# Nanobody design against the RimM PRC barrel domain

The target was the PRC barrel domain of ribosome maturation factor RimM from Nostoc punctiforme.

Target sequence: EDEYHVLDLIGLEVFMQASGELVGTVVDIIPAGNDLLEVKLHPSFTTDKKQKTVLIPFVEAIAPVVDLKSNRIEITPPPGL

Starting nanobody, numbered sequentially along the chain: QVQLQESGGGLVQPGGSLRLSCAASGFSVRVWLDSWVRQAPGEGREWVSSIRWSDGGTYYDDSVKGRFTIARDNVKNTLYLLMDSLKSDDTAVYYCTTLAFPRGSKHLFEVWGQGTQVTVSS

In silico complex, binder last:
């Protein structure tokens, strides 16, 4: 019940929990003990076309909300944004 | 601009210890996470550990928990990975990486070091 199939995570939209802004979309999972989310950044979150994706550790404290019904993951970047 | 440079890798016997360092430069950013990621030959990247800047929280992959310690020296602007009880499975290039925002900006970006080789061999 609390486990996610890695394929279920691909395509989820990633939001900043505090602001609700769309950060990007999960395009791949790099499987290891804890997975890494490969997130393609929304254009408003990058000006460097060379850096199209970032790797975010899929750890509860870093990405505490996964809502498959809403197609959504929330991440917790620093509050001073 | 943030730049990262790893050091401290080398050849060590099983059961040995190493301390990796990652010197960071660039002060116009708000750091979210500093992390160690490793990559063995012919394999994908594997997350090892992270430290969250805001509260100092540390997180470890289960394969290294209890053996590795991540730490950050904010005065020296240096990230460390203290590796104890090393095994052959730990052989990899170790990269430090930073997820951060430029000061005054919402643009999330990721910086990688060039990596340092750790080889655990009898």
């Amino acid at each position: 019940e609390d486990e996610y199939h890695v394929l279920d995570l691909i395509g989820l939209e990633v939001f900043m929990q505090a602001s609700g802004e769309l950060v990007g979309t999960v395009v791949d999972i790099i499987p290891a003990g804890n997975d890494l989310l490969e997130v393609k950044l929304h254009p408003s979150f990058t000006t460097d076309k060379k850096q199209k994706t970032v790797l975010i550790p899929f750890v509860e404290a870093i990405a505490p909300v996964v809502d498959l019904k809403s197609n959504r993951i929330e991440i917790t970047p620093p509050p001073g944004l | 601009q943030v730049q990262l440079q790893e050091s401290g890798g080398g050849l060590v016997q099983p059961g040995g210890s190493l301390r990796l360092s990652c010197a960071a430069s660039g002060f116009s950013v708000r750091v979210w996470l500093d992390s160690w990621v490793r990559q063995a030959p012919g394999e994908g990247r594997e997350w090892v550990s992270s430290i969250r800047w805001s509260d100092g929280g540390t997180y470890y992959d289960d394969s290294v928990k209890g053996r590795f310690t991540i730490a950050r020296d904010n005065v020296k602007n240096t990230l460390y990975l203290l590796m104890d009880s090393l095994k052959s499975d730990d052989t990899a290039v170790y990269y430090c990486t930073t997820l951060a925002f430029p000061r005054g900006s919402k643009h999330l970006f990721e910086v990688w070091g060039q990596g340092t080789q750790v080889t655990v061999s009898s």

All structures here were modeled, so every effect on binding is a prediction rather than a measurement.

## CDR2 beside target Ala61 and Ile62

The first design carried R52L in CDR2 and ranked better than the starting nanobody. Arg52 had hydrogen-bonded to the backbone of target Ala61, whereas leucine lay against target Ile62, suggesting that this patch favors a nonpolar partner. Binder Asp61 lost a hydrogen bond to target Gly33, and binder Phe101 lost contact with target Pro78. This design became the template, the running best on which further substitutions were made.

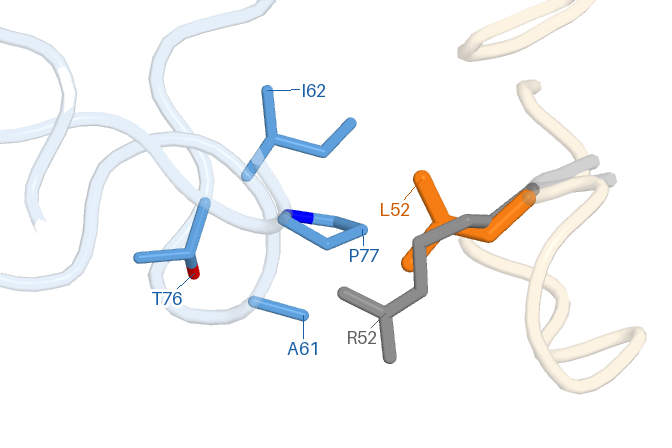
R52L is shown with the old side chain in gray, the new one in orange, and target Ala61, Ile62, Thr76 and Pro77 in blue. The close-ups each come from a single predicted structure, whose polar contacts are dashed; some don't hold up in repeat predictions, and the text doesn't count them.

## CDR3 beside target Leu41 and Phe45

L108Y, in CDR3, scored far below the template. Leu108 had formed a main-chain hydrogen bond with the backbone of target Phe45. The tyrosine design could not be placed reliably, so crowding by the larger ring is only a possible explanation.

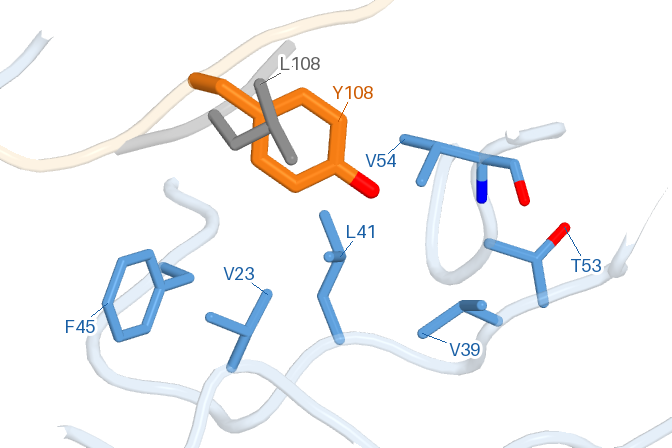
L108Y is overlaid on the template's pose, near target Val23, Leu41, Phe45 and Val54.

Lysine at the same position, L108K, also ranked far worse, and its binding geometry was uncertain. Lysine could in principle keep the backbone bond, but its charge may have been poorly accommodated among the nonpolar target residues nearby.

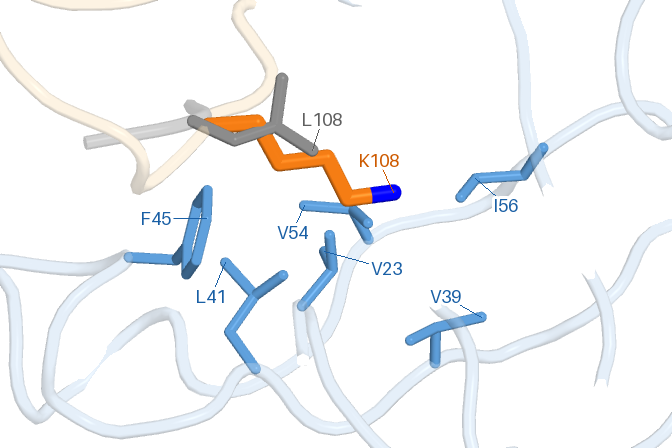
L108K is overlaid on the template's pose, near target Val39, Leu41, Phe45 and Ile56.

L108V was predicted to be harmful, though less severely. Valine kept the backbone bond to target Phe45 and touched target Leu41, so the contacts did not explain the decline. Its shorter, beta-branched side chain may have fitted less well than leucine's.

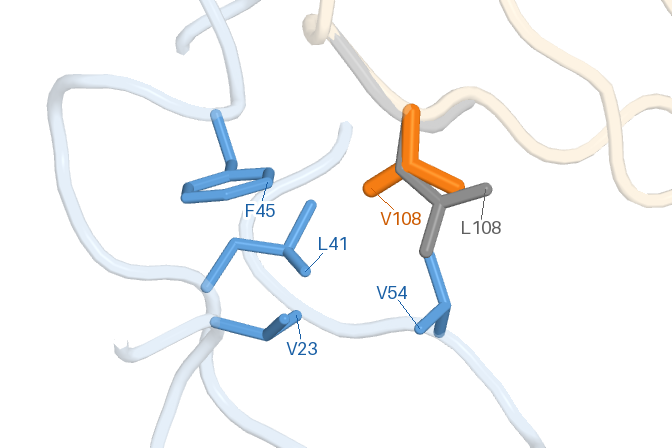
L108V is shown with target Val23, Leu41, Phe45 and Val54.

## The CDR2 serines

The design with S54L scored far below the template. Ser54 had made no consistent contact with the target, and the variant gave no dependable complex. No lost contact accounted for this, although the loop may need a small polar residue to hold its shape.

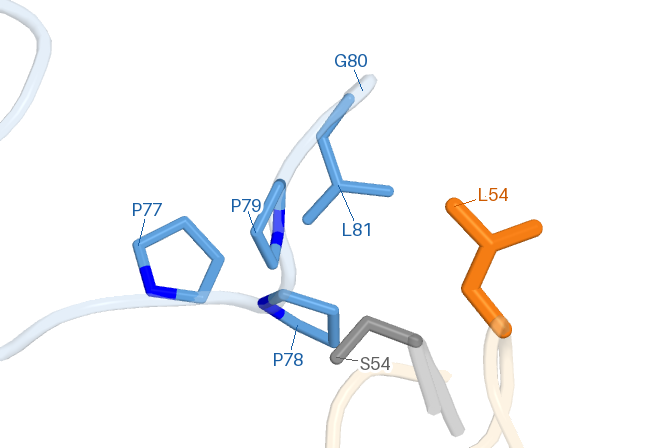
S54L is shown with the target stretch from Pro77 to Leu81.

S50I likewise ranked far worse. Ser50 had only grazed target Pro57 and Ile62, and with isoleucine the nanobody's placement became uncertain. Despite those nonpolar neighbors, there may have been too little room for a branched side chain.

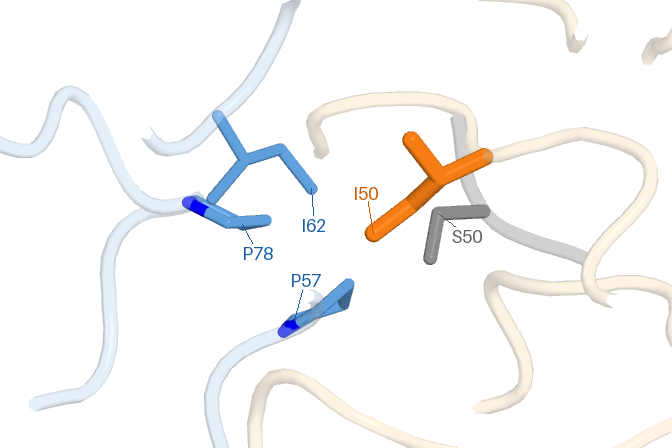
S50I is shown with target Pro57, Ile62 and Pro78.

## CDR1 and CDR3 against the target's loops

One design combined R30E in CDR1 with K106G and H107L in CDR3, and it ranked worse. Arg30's hydrogen bond to the backbone of target Pro79 gave way to Glu30 resting against target Leu81. Glycine removed Lys106's salt bridge to target Glu21 and most of its contact with target Phe45, while Leu107 kept histidine's contacts with target Phe45, Thr46 and Thr47. Binder Trp32 also lost its bond to the backbone of target Thr76. The missing polar interactions plausibly mattered, but no single substitution could be blamed.

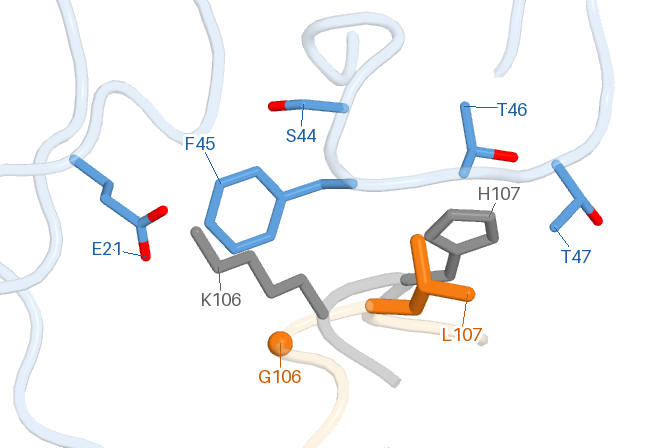
H107L and K106G are shown with target Glu21, Ser44, Phe45, Thr46 and Thr47.

F101L, in CDR3, was predicted to be very harmful. Phe101 had touched target Met16, Pro77 and Pro78 in the starting nanobody but had no persistent partner in this template. With no trustworthy model of the leucine complex, the contacts left the loss unexplained.

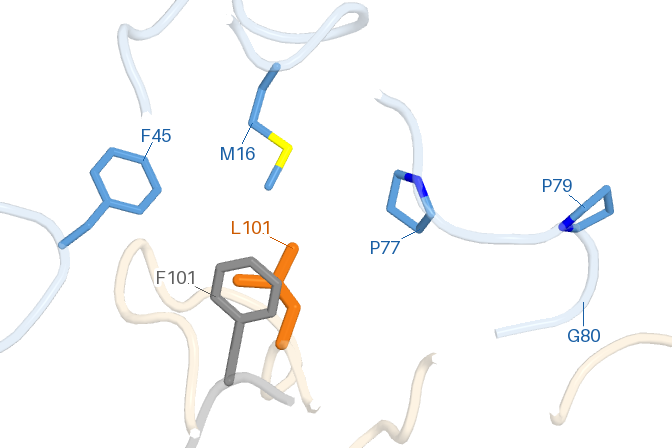
F101L is shown with target Met16, Phe45, Pro77 and Pro79.

F101M also scored far below the template and left the binding mode unresolved. Methionine, like leucine, is nonpolar, so hydrophobicity alone was apparently not enough to replace the flat phenyl ring.

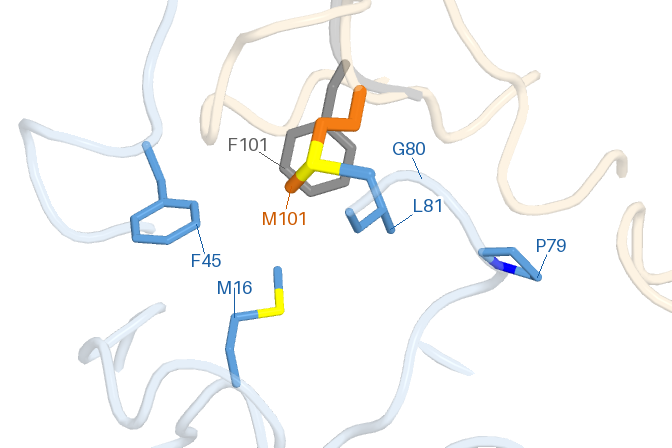
F101M is shown with target Met16, Phe45, Pro79 and Leu81.

## CDR2 and the other binding loops

With Y59G in CDR2, the design ranked far worse. Tyr59 had rested on target Ala61, and no reliable arrangement emerged without it. Glycine removes the side chain and loosens the backbone, either of which could have contributed.

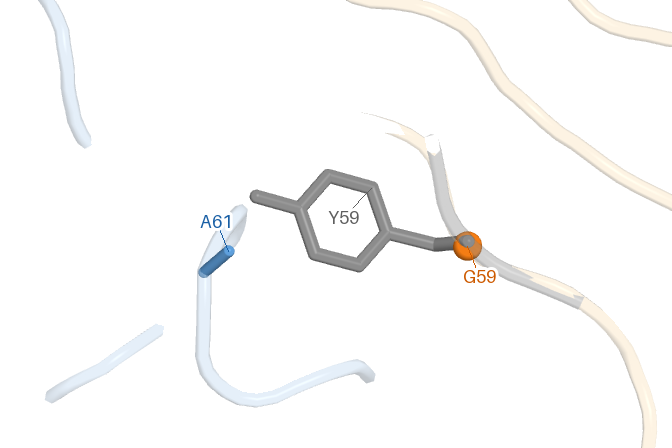
Y59G is overlaid on the template's pose beside target Ala61.

Together, V31A in CDR1, S50K in CDR2 and L108F in CDR3 scored far below the template. Val31 had lacked a regular target contact, Ser50 had brushed target Pro57 and Ile62, and Leu108 had bonded to the backbone of target Phe45. The new complex was too uncertain to interpret. The result agreed with earlier losses at binder positions 50 and 108 without isolating either.

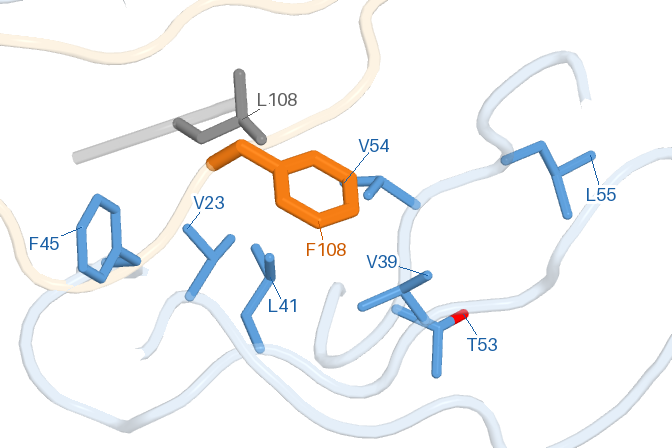
L108F is overlaid on the template's pose, near target Val23, Leu41, Phe45 and Val54.

## Along the target strand from Val54 to Pro57

E110Q, in CDR3, was predicted to be helpful. Glutamine kept glutamate's contact with target Val54 and its hydrogen bond to the backbone of target Leu55. It added packing against that leucine and a bond from its own backbone to target Gln51, while binder Arg30 gained contact with target Leu81. A neutral amide, which can both donate and accept hydrogen bonds, probably suited this nonpolar strand better than a carboxylate. The substitution was carried into the template.

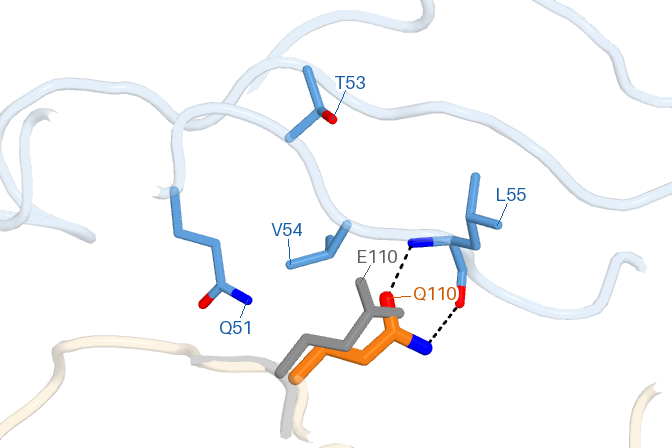
E110Q is shown with target Gln51, Thr53, Val54 and Leu55.

Q110D ranked worse than this new template. Aspartate still touched target Val54 but lost the interactions with target Gln51 and Leu55, consistent with a need for both reach and neutrality. Elsewhere, binder Asp61 gained contact with target Asn34, and binder Arg30 lost a bond to the backbone of target Gly80.

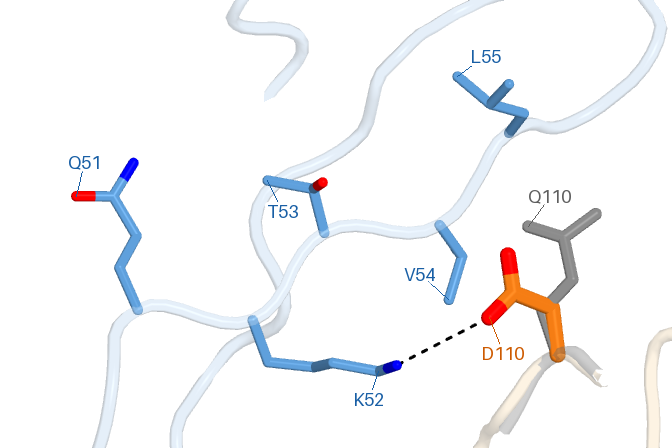
Q110D is shown with the target stretch from Gln51 to Leu55.

The CDR1 substitution S35K scored far below the template. Ser35 had made only glancing contact with target Pro57, and the lysine design had no well-defined placement. A long, charged side chain may not have fitted into the serine's space.

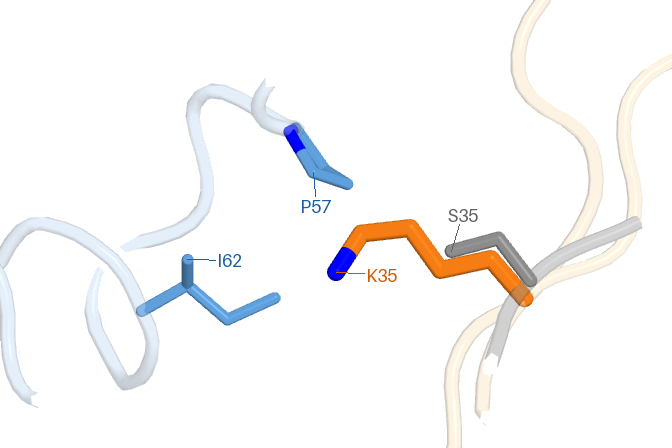
S35K is overlaid on the template's pose beside target Pro57 and Ile62.

## CDR3 and CDR1 across the interface

Combining K106G, L108F and Q110D in CDR3 was predicted to be very harmful. In the template, Lys106 had paired with target Glu21 and touched target Ser44 and Phe45, Leu108 had engaged target Leu41 and Phe45, and Gln110 had bonded to target Gln51 and Leu55. The variant's contacts could not be established. Each substitution had already appeared in a poorer design, but their shares in this loss were inseparable.

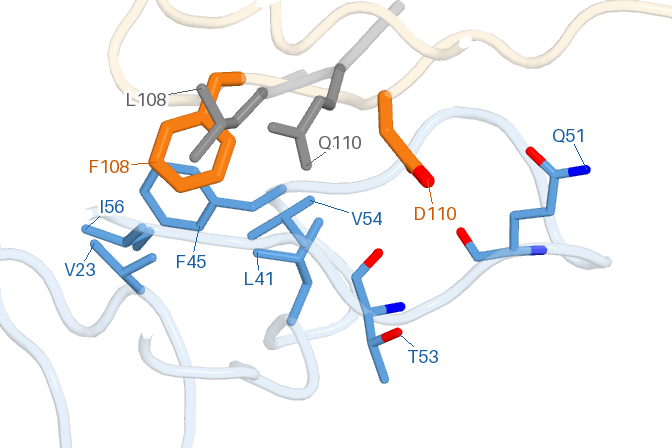
L108F and Q110D are shown with target Leu41, Phe45, Gln51 and Val54.

The design carrying D34M in CDR1 with H107D and F109L in CDR3 scored above the template. His107 had lain against target Phe45 and Thr46. Aspartate instead contacted target Thr46 and Thr47, hydrogen-bonding to both the backbone and side chain of the latter, a role that suits a carboxylate. Binder position 34 still had no consistent contact, and position 109 still only skimmed target Gln51. Binder Trp32 gained a bond to target Thr76, and binder Leu52 reached target Ala61. H107D offered the most visible explanation but was never tested alone, and all three substitutions entered the template.

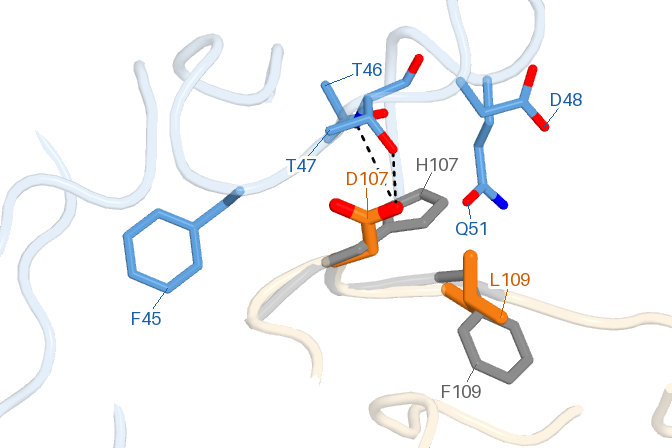
H107D and F109L are shown with target Phe45, Thr46, Thr47 and Gln51.

## Aromatic residues at the target's proline-rich loop

W32F, in CDR1, ranked far worse. Trp32 had spanned target Ile56, Ile62 and Ile75 through Pro78, with hydrogen bonds to Thr76. Phenylalanine touched only target Thr76, Pro77 and Pro78, losing the isoleucines and the hydrogen bonds. Binder Leu52, Phe101 and Lys106 also lost contacts. The site appeared to need the indole's size and perhaps its NH donor.

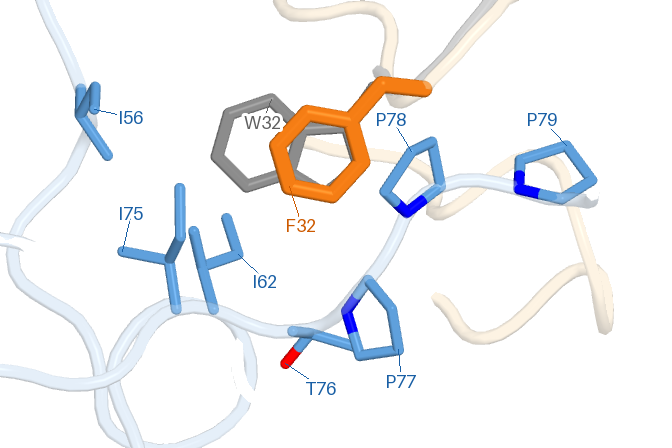
W32F is shown with target Ile56, Ile62, Ile75, Thr76, Pro77 and Pro78.

F101Y, in CDR3, scored far below the template, in which Phe101 lay against target Phe45, Pro77 and Pro78. Tyrosine left Phe45, contacted target Pro77 through Gly80, and bonded to the Pro78 backbone. Binder Lys106 and Leu108 gained contacts, but binder Leu52 lost target Ala61 and Ile62, and binder Arg30 lost its bond to target Gly80. Accommodating the hydroxyl may have disturbed more of the interface than the new bond repaid.

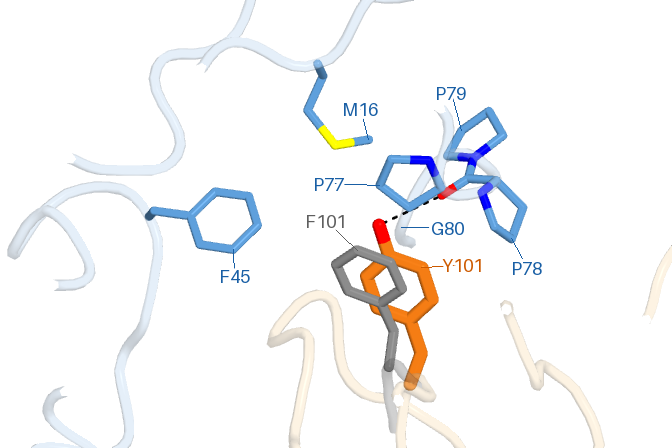
F101Y is shown with target Met16, Phe45 and Pro77 through Gly80.

## The whole interface

The best design carried R52L, E110Q, D34M, H107D and F109L. It ranked far better than the starting nanobody, and its interface was predicted with confidence.

Final sequence: QVQLQESGGGLVQPGGSLRLSCAASGFSVRVWLMSWVRQAPGEGREWVSSILWSDGGTYYDDSVKGRFTIARDNVKNTLYLLMDSLKSDDTAVYYCTTLAFPRGSKDLLQVWGQGTQVTVSS

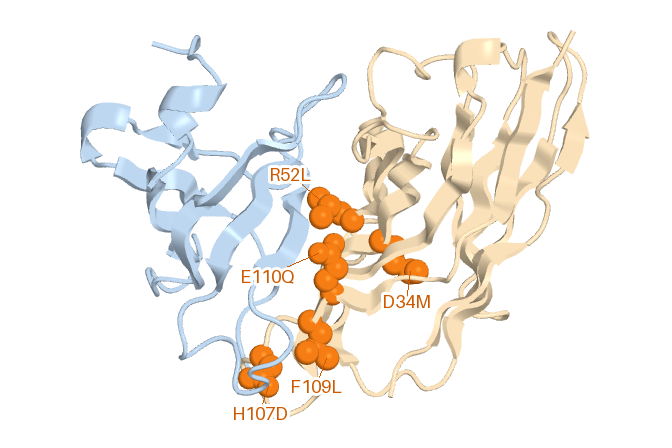
The final complex is shown with the target in pale blue, the binder in pale orange, and side chains that differ from the start as orange spheres.

The predictions favored a nonpolar center, with binder Trp32 bridging the target's isoleucines and proline-rich loop, phenylalanine at 101, leucine at 52 and 108, and Tyr59 beside target Ala61. Binder Leu33, Trp47, Leu99 and Trp112 added packing along the target strand from Val54 to Pro57, though they were never varied.

Around that center, the favored designs made specific polar contacts. Binder position 110 did best as glutamine, bonded to the backbone of target Leu55. Binder Asp107 paired with target Thr47, Lys106 with target Glu21, and Arg30 with the backbone of the target's proline-rich loop, although these positions were changed only in combinations.

The predictions argued against bulky replacements for binder Ser35, Ser50 and Ser54, glycine at 59, and an acidic residue at 110. Even conservative substitutions at binder positions 32, 101 and 108 were disfavored, suggesting that this target selects for side-chain shape as well as hydrophobicity.